The target was a Knr4/Smi1-like domain-containing protein from Bacillota, possibly a single domain of it.

Target sequence: MKKFTKIIERFEQNIIRNGLEAKEAKEAFGQAKPDDLNNFTLLYETFAKWSAFYEEKDLENLKSYSIPETIVTFYRNFEPQNLPALGDGIRLLGLEQIKEENASAVPSMFFVKFGLLTVATTIGGNVICLDLNAIKNDEPSVLIADHSFCSYNDDLDVIECVIVPDDIADNYSDDEPIVLTYDLIKSCLPQVADSFSDFLNKLANEEYVDIENEYL

The starting design was a 67-residue helical minibinder: PPTFRAIYREVKAQIDPNDPDQVEAFIESGGLEAVVRAAFGPELIAENPEAFERTLADFEAILLGRR

Structure prediction before any mutation:
Amino acid sequence: MKKFTKIIERFEQNIIRNGLEAKEAKEAFGQAKPDDLNNFTLLYETFAKWSAFYEEKDLENLKSYSIPETIVTFYRNFEPQNLPALGDGIRLLGLEQIKEENASAVPSMFFVKFGLLTVATTIGGNVICLDLNAIKNDEPSVLIADHSFCSYNDDLDVIECVIVPDDIADNYSDDEPIVLTYDLIKSCLPQVADSFSDFLNKLANEEYVDIENEYL
Amino acid sequence: PPTFRAIYREVKAQIDPNDPDQVEAFIESGGLEAVVRAAFGPELIAENPEAFERTLADFEAILLGRR
């Protein structure tokens, strides 16, 4: 927790340096409401129960994921709350926004069954995800995805990868969809941080000058 | 039916899909509709016009970043 406290103090300083009032800086992060935090810990159980997108095998995968305690503790104490737009264009989501984004927004909703959890968005609509398959020291690595990376193709009845590197695409004919898998996520989505705390530290230190052009 | 990947490749051949002004102009001029129409071909459009309209609408949303 001490590392997160230092990171949040840096965010507050940056908010003030960008010309916002000290009150806004103090209100940028806060304690999560108990009900919101409880729903967050049960998020994958909720998704497994109410999603029409998931086949039986997908439901089993969803139930295997849980939010690491370090991540739960972060949101308990430092939930993003109406953060102003800062110069880097990255917006950290609060718990209700995380639920809505991962339940219904493209491409976030298609990543959930593969253990990705979107926790931030960019000004261009791109998504920043925790990879719950890549946990080290109770923290997931952090990926970024283009908003156009994948979409559901009704007529082919698949979640299709739209943007794929040439060396992968060359193995497929034009009429053959490249169906989304975790291996494709790992191959195609750039890693922007080694861990959630690394991501927050880089963000607070303004290391993501133009994250969309740098990584996408 | 055409893949979204094949449509996206053709769009990228004509405009920069990361430039919102080019995307809006391409949609407004009918450029995207022409790409999707060519990818389907007239026989498939006649057989399933709803699939054509659905693909066009979905691809507009993909390019515009609508969630």

The target site was largely acidic. It included a strand surface (S151, N153, E160), a hydrophobic patch (V162, I163), loops bearing D146 to S148, D154 to L156 and S173 to I178, and an area around E101, V106 and G125. All complexes here were modeled, so both the structures and the binding outcomes were predictions, not measurements.

## Mutant 1: P2A, F4D, R9P

With P2A, F4D and R9P, the binder scored far below the starting design and could not be placed reliably. Binder F4 had rested against target S151, N153, E160 and V162, R9 had paired with target D174, and P2 had made little contact. Aspartate beside E160 probably brought repulsion, while proline removed a positive charge and may have distorted helix 1.

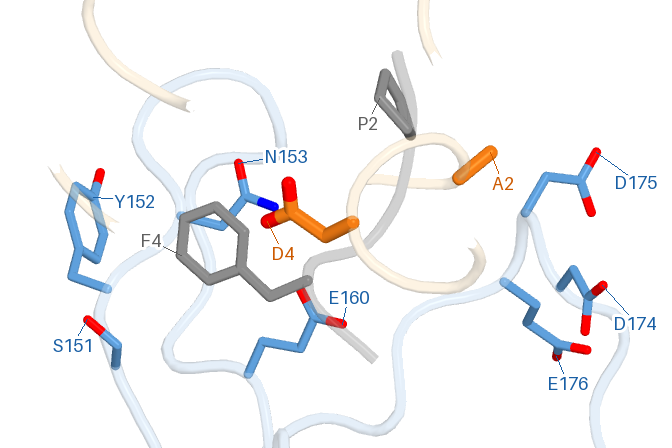
F4D and P2A on the earlier pose, with old side chains gray, new ones orange and target residues, including S151, N153 and E160, blue. Only one of the repeated predictions is pictured each time, with dashes for its possible hydrogen bonds; some don't hold up in repeat predictions, and the text doesn't count them.

## Mutant 2: F4L, R5K, R9P

F4L, R5K and R9P sent computed binding far down, leaving no dependable pose. Binder R5 had hydrogen-bonded to the backbone of target S173 and E176, an arrangement that lysine, with fewer donors, would struggle to reproduce. Losing the F4 ring or putting proline in the helix could also have been responsible.

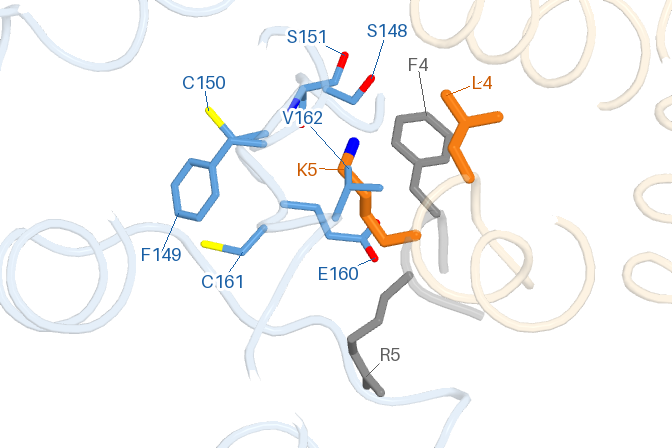
R5K and F4L on the earlier pose, near target S151, E160 and V162.

## Mutant 3: F4Y, R9K, K12E

The mutant carrying F4Y, R9K and K12E was predicted to bind more tightly and became the working design. Binder Y4 still lay against target S151 and N153 and kept its backbone hydrogen bond to E160. K9 preserved the salt bridge to target D174, and position 12 had no lasting contact before or after.

Binder R5 and A6 gained a salt bridge and packing, respectively, with D174, and binder D58 no longer sat near the like-charged target D154. A small shift in seating may have helped, but no single mutation could be credited.

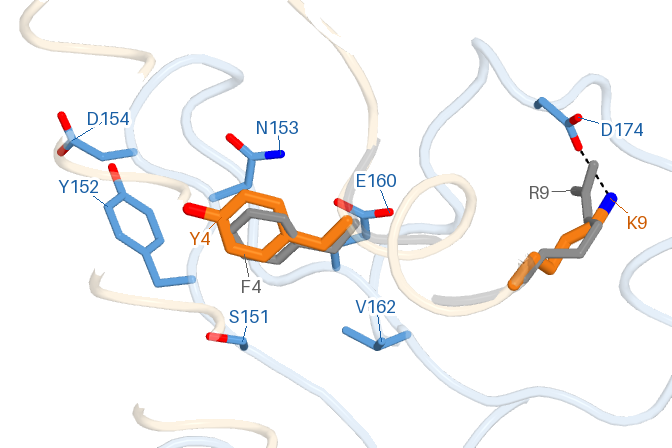
F4Y and R9K with target S151, N153, E160 and D174.

## Mutant 4: N18K

N18K alone raised computed binding and was carried forward. In this binder loop, asparagine had only grazed target D146, whereas the longer, positive lysine formed a salt bridge with it. Binder R66 also gained a salt bridge to target E101 and hydrogen bonds to the backbone of V106 and G125. The new charge pair at position 18 was the likeliest direct cause.

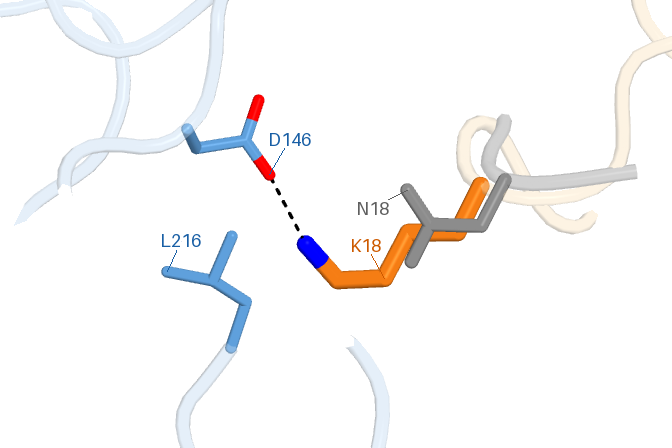
N18K with target D146 and L216.

## Mutant 5: Y4F, K18R, A51G

Combining Y4F, K18R and A51G gave a mutant far inferior by the score, with no trustworthy pose. Binder Y4 had covered target S151 and N153, K18 had paired with D146, and A51 had brushed D155. Those contacts did not readily explain the drop, since phenylalanine had fitted in the starting design and arginine kept the charge. Glycine may have loosened helix 5.

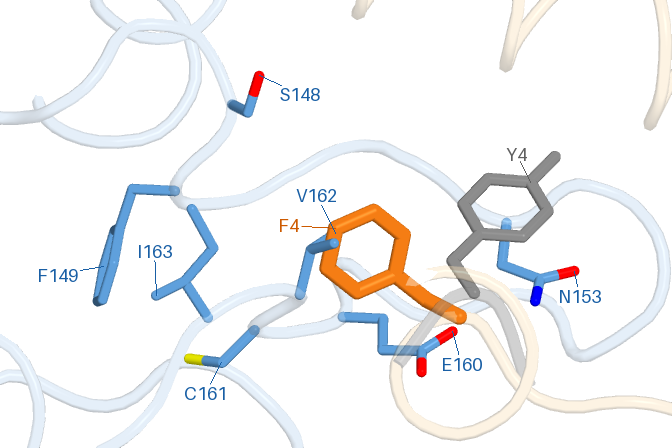
Y4F on the earlier pose, near target N153, E160 and V162.

## Mutant 6: R5F, A51T, F59N

R5F, A51T and F59N scored far below the working design, and the binder's placement became uncertain. Phenylalanine could supply neither R5's salt bridge to target D174 nor its hydrogen bonds to S173 and E176. Binder A51 and F59 had scarcely met the target, although replacing the hydrophobic F59 might have disturbed the binder's own fold.

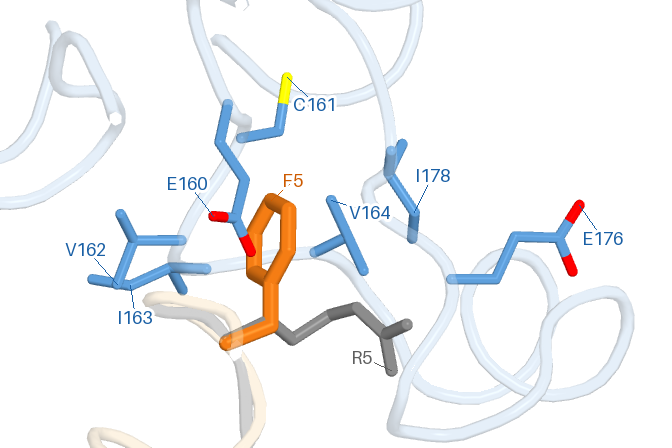
R5F on the earlier pose, near target V162, E176 and I178.

## Mutant 7: R5I

On its own, R5I was predicted to bind much more weakly, and no reliable complex emerged. Binder R5 had lain against target V162 and I178 while its charged tip engaged S173, D174 and E176. Isoleucine offered only hydrophobic surface, which suggested that the reach and polar end of arginine mattered.

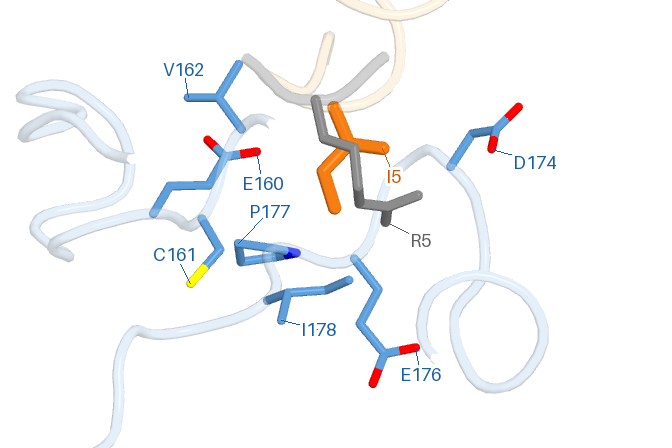
R5I on the earlier pose, near target V162, D174 and I178.

## Mutant 8: R5V

Computed binding fell steeply with R5V, again without a credible pose. Valine, like isoleucine, is short, branched and uncharged, and could not replace arginine's bonds to the target's S173 to E176 loop. Both also suit a helix less well than arginine, which may have added to the loss.

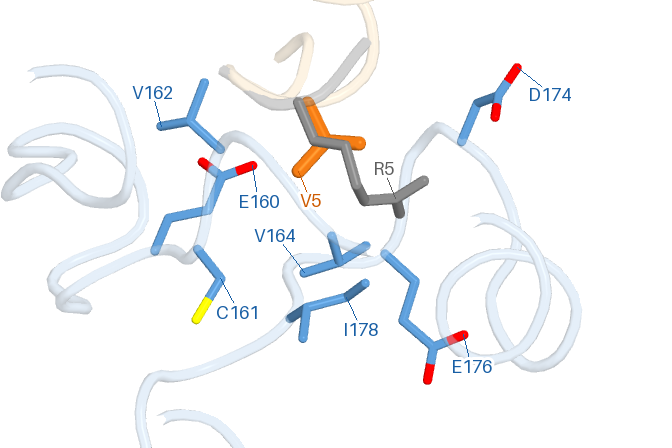
R5V on the earlier pose, near target D174, E176 and I178.

## Mutant 9: Y8L, L63S, G65Q

Y8L, L63S and G65Q together scored far lower and left the binding mode unresolved. Binder Y8 had covered target V162 and I163, whereas L63 and G65 had only skimmed the area around H147. Leucine may have been too small for that hydrophobic patch, though the other mutations could have contributed.

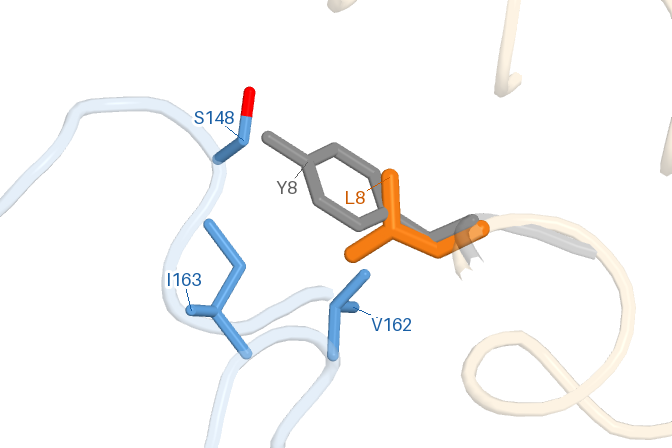
Y8L on the earlier pose, near target S148, V162 and I163.

## Mutant 10: P1L, N48E, G65Y

P1L, N48E and G65Y scored above the working design, and all three were kept. Binder L1 touched target D155 and L156 as proline had, and position 48 still made no steady contact. Y65 settled against target G124 and H147, where glycine had hardly made contact.

Nearby, binder L64 and R66 gained backbone hydrogen bonds to target H147 and G124, respectively, while I62 lost its bond to H147 and R66 its bond to G125. Binder Y4 gained packing with target V162, and R54 lost packing with D154. The added ring at 65 was a plausible source of the gain, but it was not tested alone.

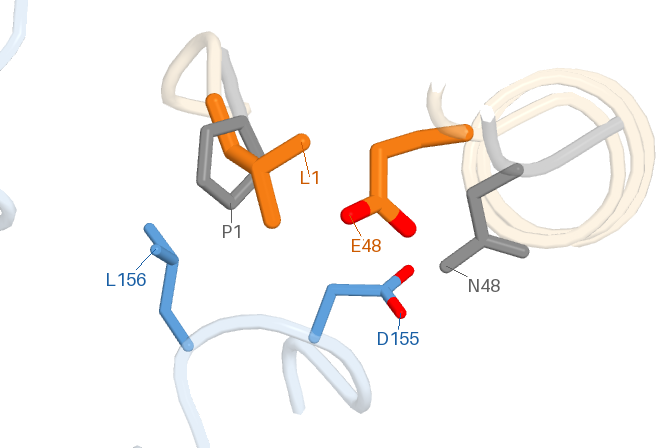
P1L and N48E, with target D155 and L156.

## Mutant 11: L1H, T3S, Y8A

After L1H, T3S and Y8A, predicted binding was much weaker and the pose was unreliable. Alanine removed the ring that had covered target V162 and I163, perhaps the largest loss. The other mutations may have disturbed binder L1's contact with target D155 and L156, and T3's fit against D174 to P177.

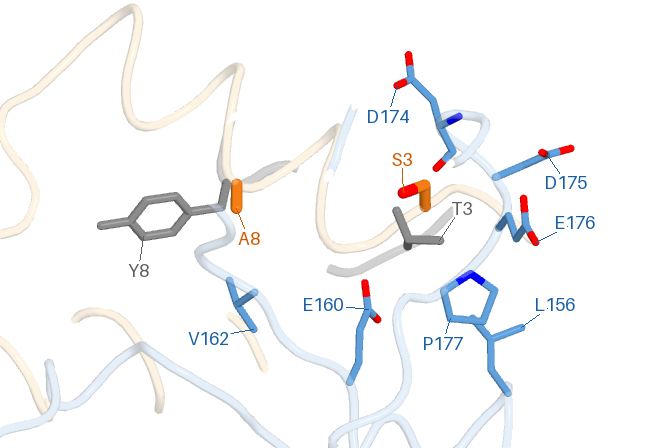
T3S and Y8A on the earlier pose, near target V162, D174 and P177.

## Mutant 12: T3H

The single mutation T3H was far inferior by the score. Histidine still lay against target D175, E176 and P177, but hydrogen-bonded to the backbone of D175 instead of D174. Binder L1, Y4 and L63 lost contacts with target L156, V162 and H147, respectively. The bulkier side chain seemed to have shifted the binder across the site.

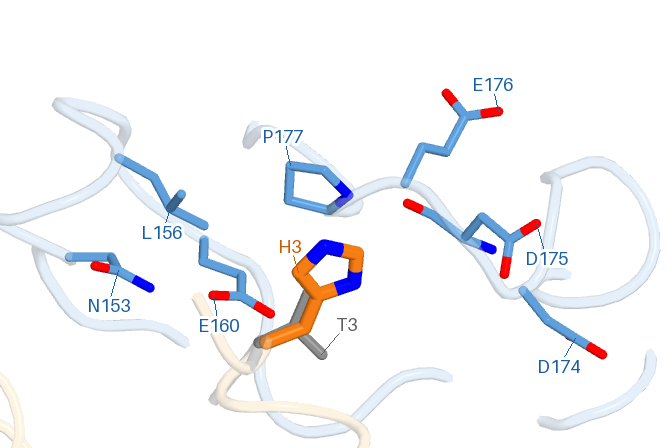
T3H with target D174, D175, E176 and P177.

## Mutant 13: T3S, Y4I, A51D

T3S, Y4I and A51D drove computed binding sharply down. Binder S3 kept the hydrogen bond to target D174 but lost threonine's packing. I4 touched target E160 and V162 without reaching S151 or N153, and both it and R5 lost their backbone hydrogen bonds to E160. D51 put a negative charge beside target D155. Together these changes apparently outweighed gains such as a salt bridge from binder R54 to target D154.

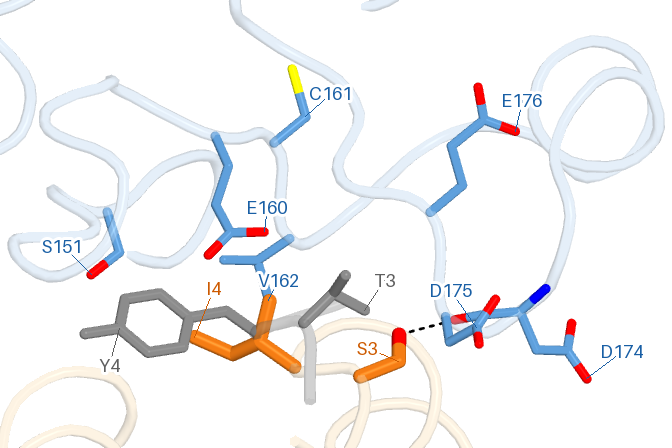
Y4I and T3S with target S151, E160, V162 and D174.

## Mutant 14: Y4H, Y8F, L63H

With Y4H, Y8F and L63H, the binder scored far below the working design. H4 hydrogen-bonded to target S151 but lost V162, while F8 kept tyrosine's contacts with V162 and I163. H63 exchanged a backbone bond to target H147 for bonds and packing around S148 and S151. Binder K18 traded its D146 salt bridge for a hydrogen bond to target L216, and L1 lost L156. The new polar contacts may not have repaid these losses and the cost of burying histidines.

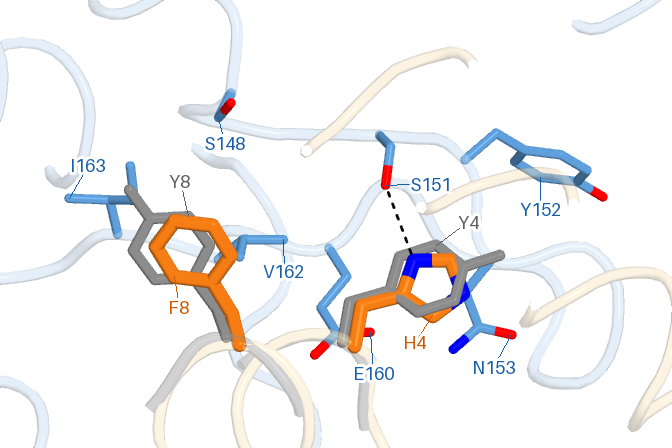
Y4H and Y8F with target S151, N153, V162 and I163.

## Mutant 15: L1M, Y4L, Y65S

The combination of L1M, Y4L and Y65S was predicted to bind more weakly, though the drop was not severe. Binder M1 and L4 retained their predecessors' partners. S65 still touched target H147 but replaced packing against G124 with a hydrogen bond. Binder L63 and L64 lost their bonds to H147, and R66 its bond to target V106, suggesting a looser tail, although the cause was not isolated.

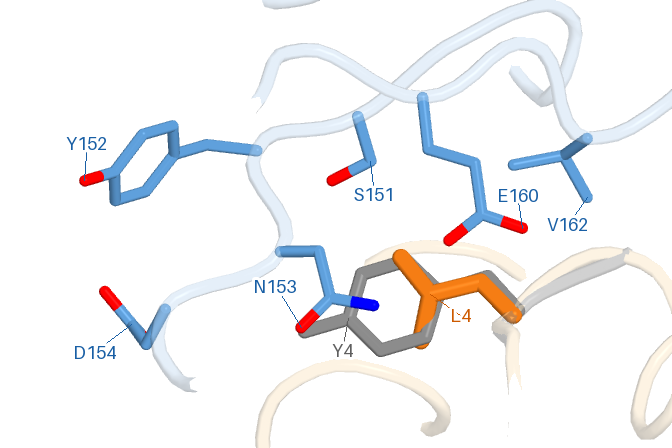
Y4L with target S151, N153, E160 and V162.

## Mutant 16: A51V, D58T, Y65Q

A51V, D58T and Y65Q lowered computed binding greatly, and no convincing pose remained. Removing binder D58's charge beside target D154 might have eased repulsion, but glutamine gave up the ring that had rested on G124 and H147. A51 had made little contact, yet valine and threonine, both branched near the backbone, may have destabilized helix 5.

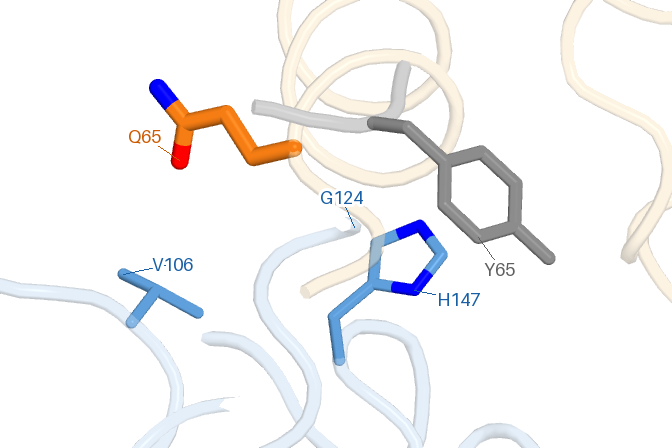
Y65Q on the earlier pose, near target V106, G124 and H147.

## Final design

Mutant 10 was the best overall, scoring far above the start with a confidently modeled interface. It carried P1L, F4Y, R9K, K12E, N18K, N48E and G65Y.

Final sequence: LPTYRAIYKEVEAQIDPKDPDQVEAFIESGGLEAVVRAAFGPELIAEEPEAFERTLADFEAILLYRR

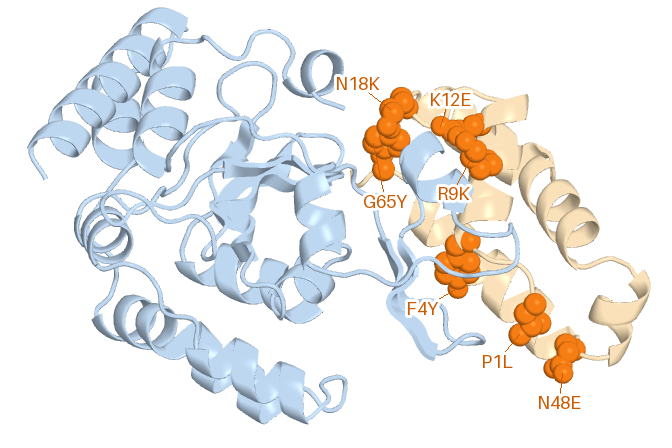
The final complex, with the target pale blue, the binder pale orange and side chains that differ from the start as orange spheres.

## What the target wanted from a binder

The predictions favored an interface anchored around the start of binder helix 1. Single mutations gave the clearest evidence: a compact threonine at 3 against target D174 to P177, an arginine at 5 bonding to that loop's backbone, and, beyond the helix, a lysine at 18 pairing with target D146. Combined mutations pointed less firmly to tyrosine at 4 over target S151 and N153, an aromatic ring at 8 over V162 and I163, and tyrosine at 65 against G124 and H147. Binder R54 and R66 supplied further positive partners for target D155 and E101.

The predictions disfavored histidine at 3 and hydrophobic replacements for R5. With less certainty, they also argued against shrinking residues 4, 8 or 65, adding negative charge beside target E160 or D155, and putting proline or glycine into the binder's helices.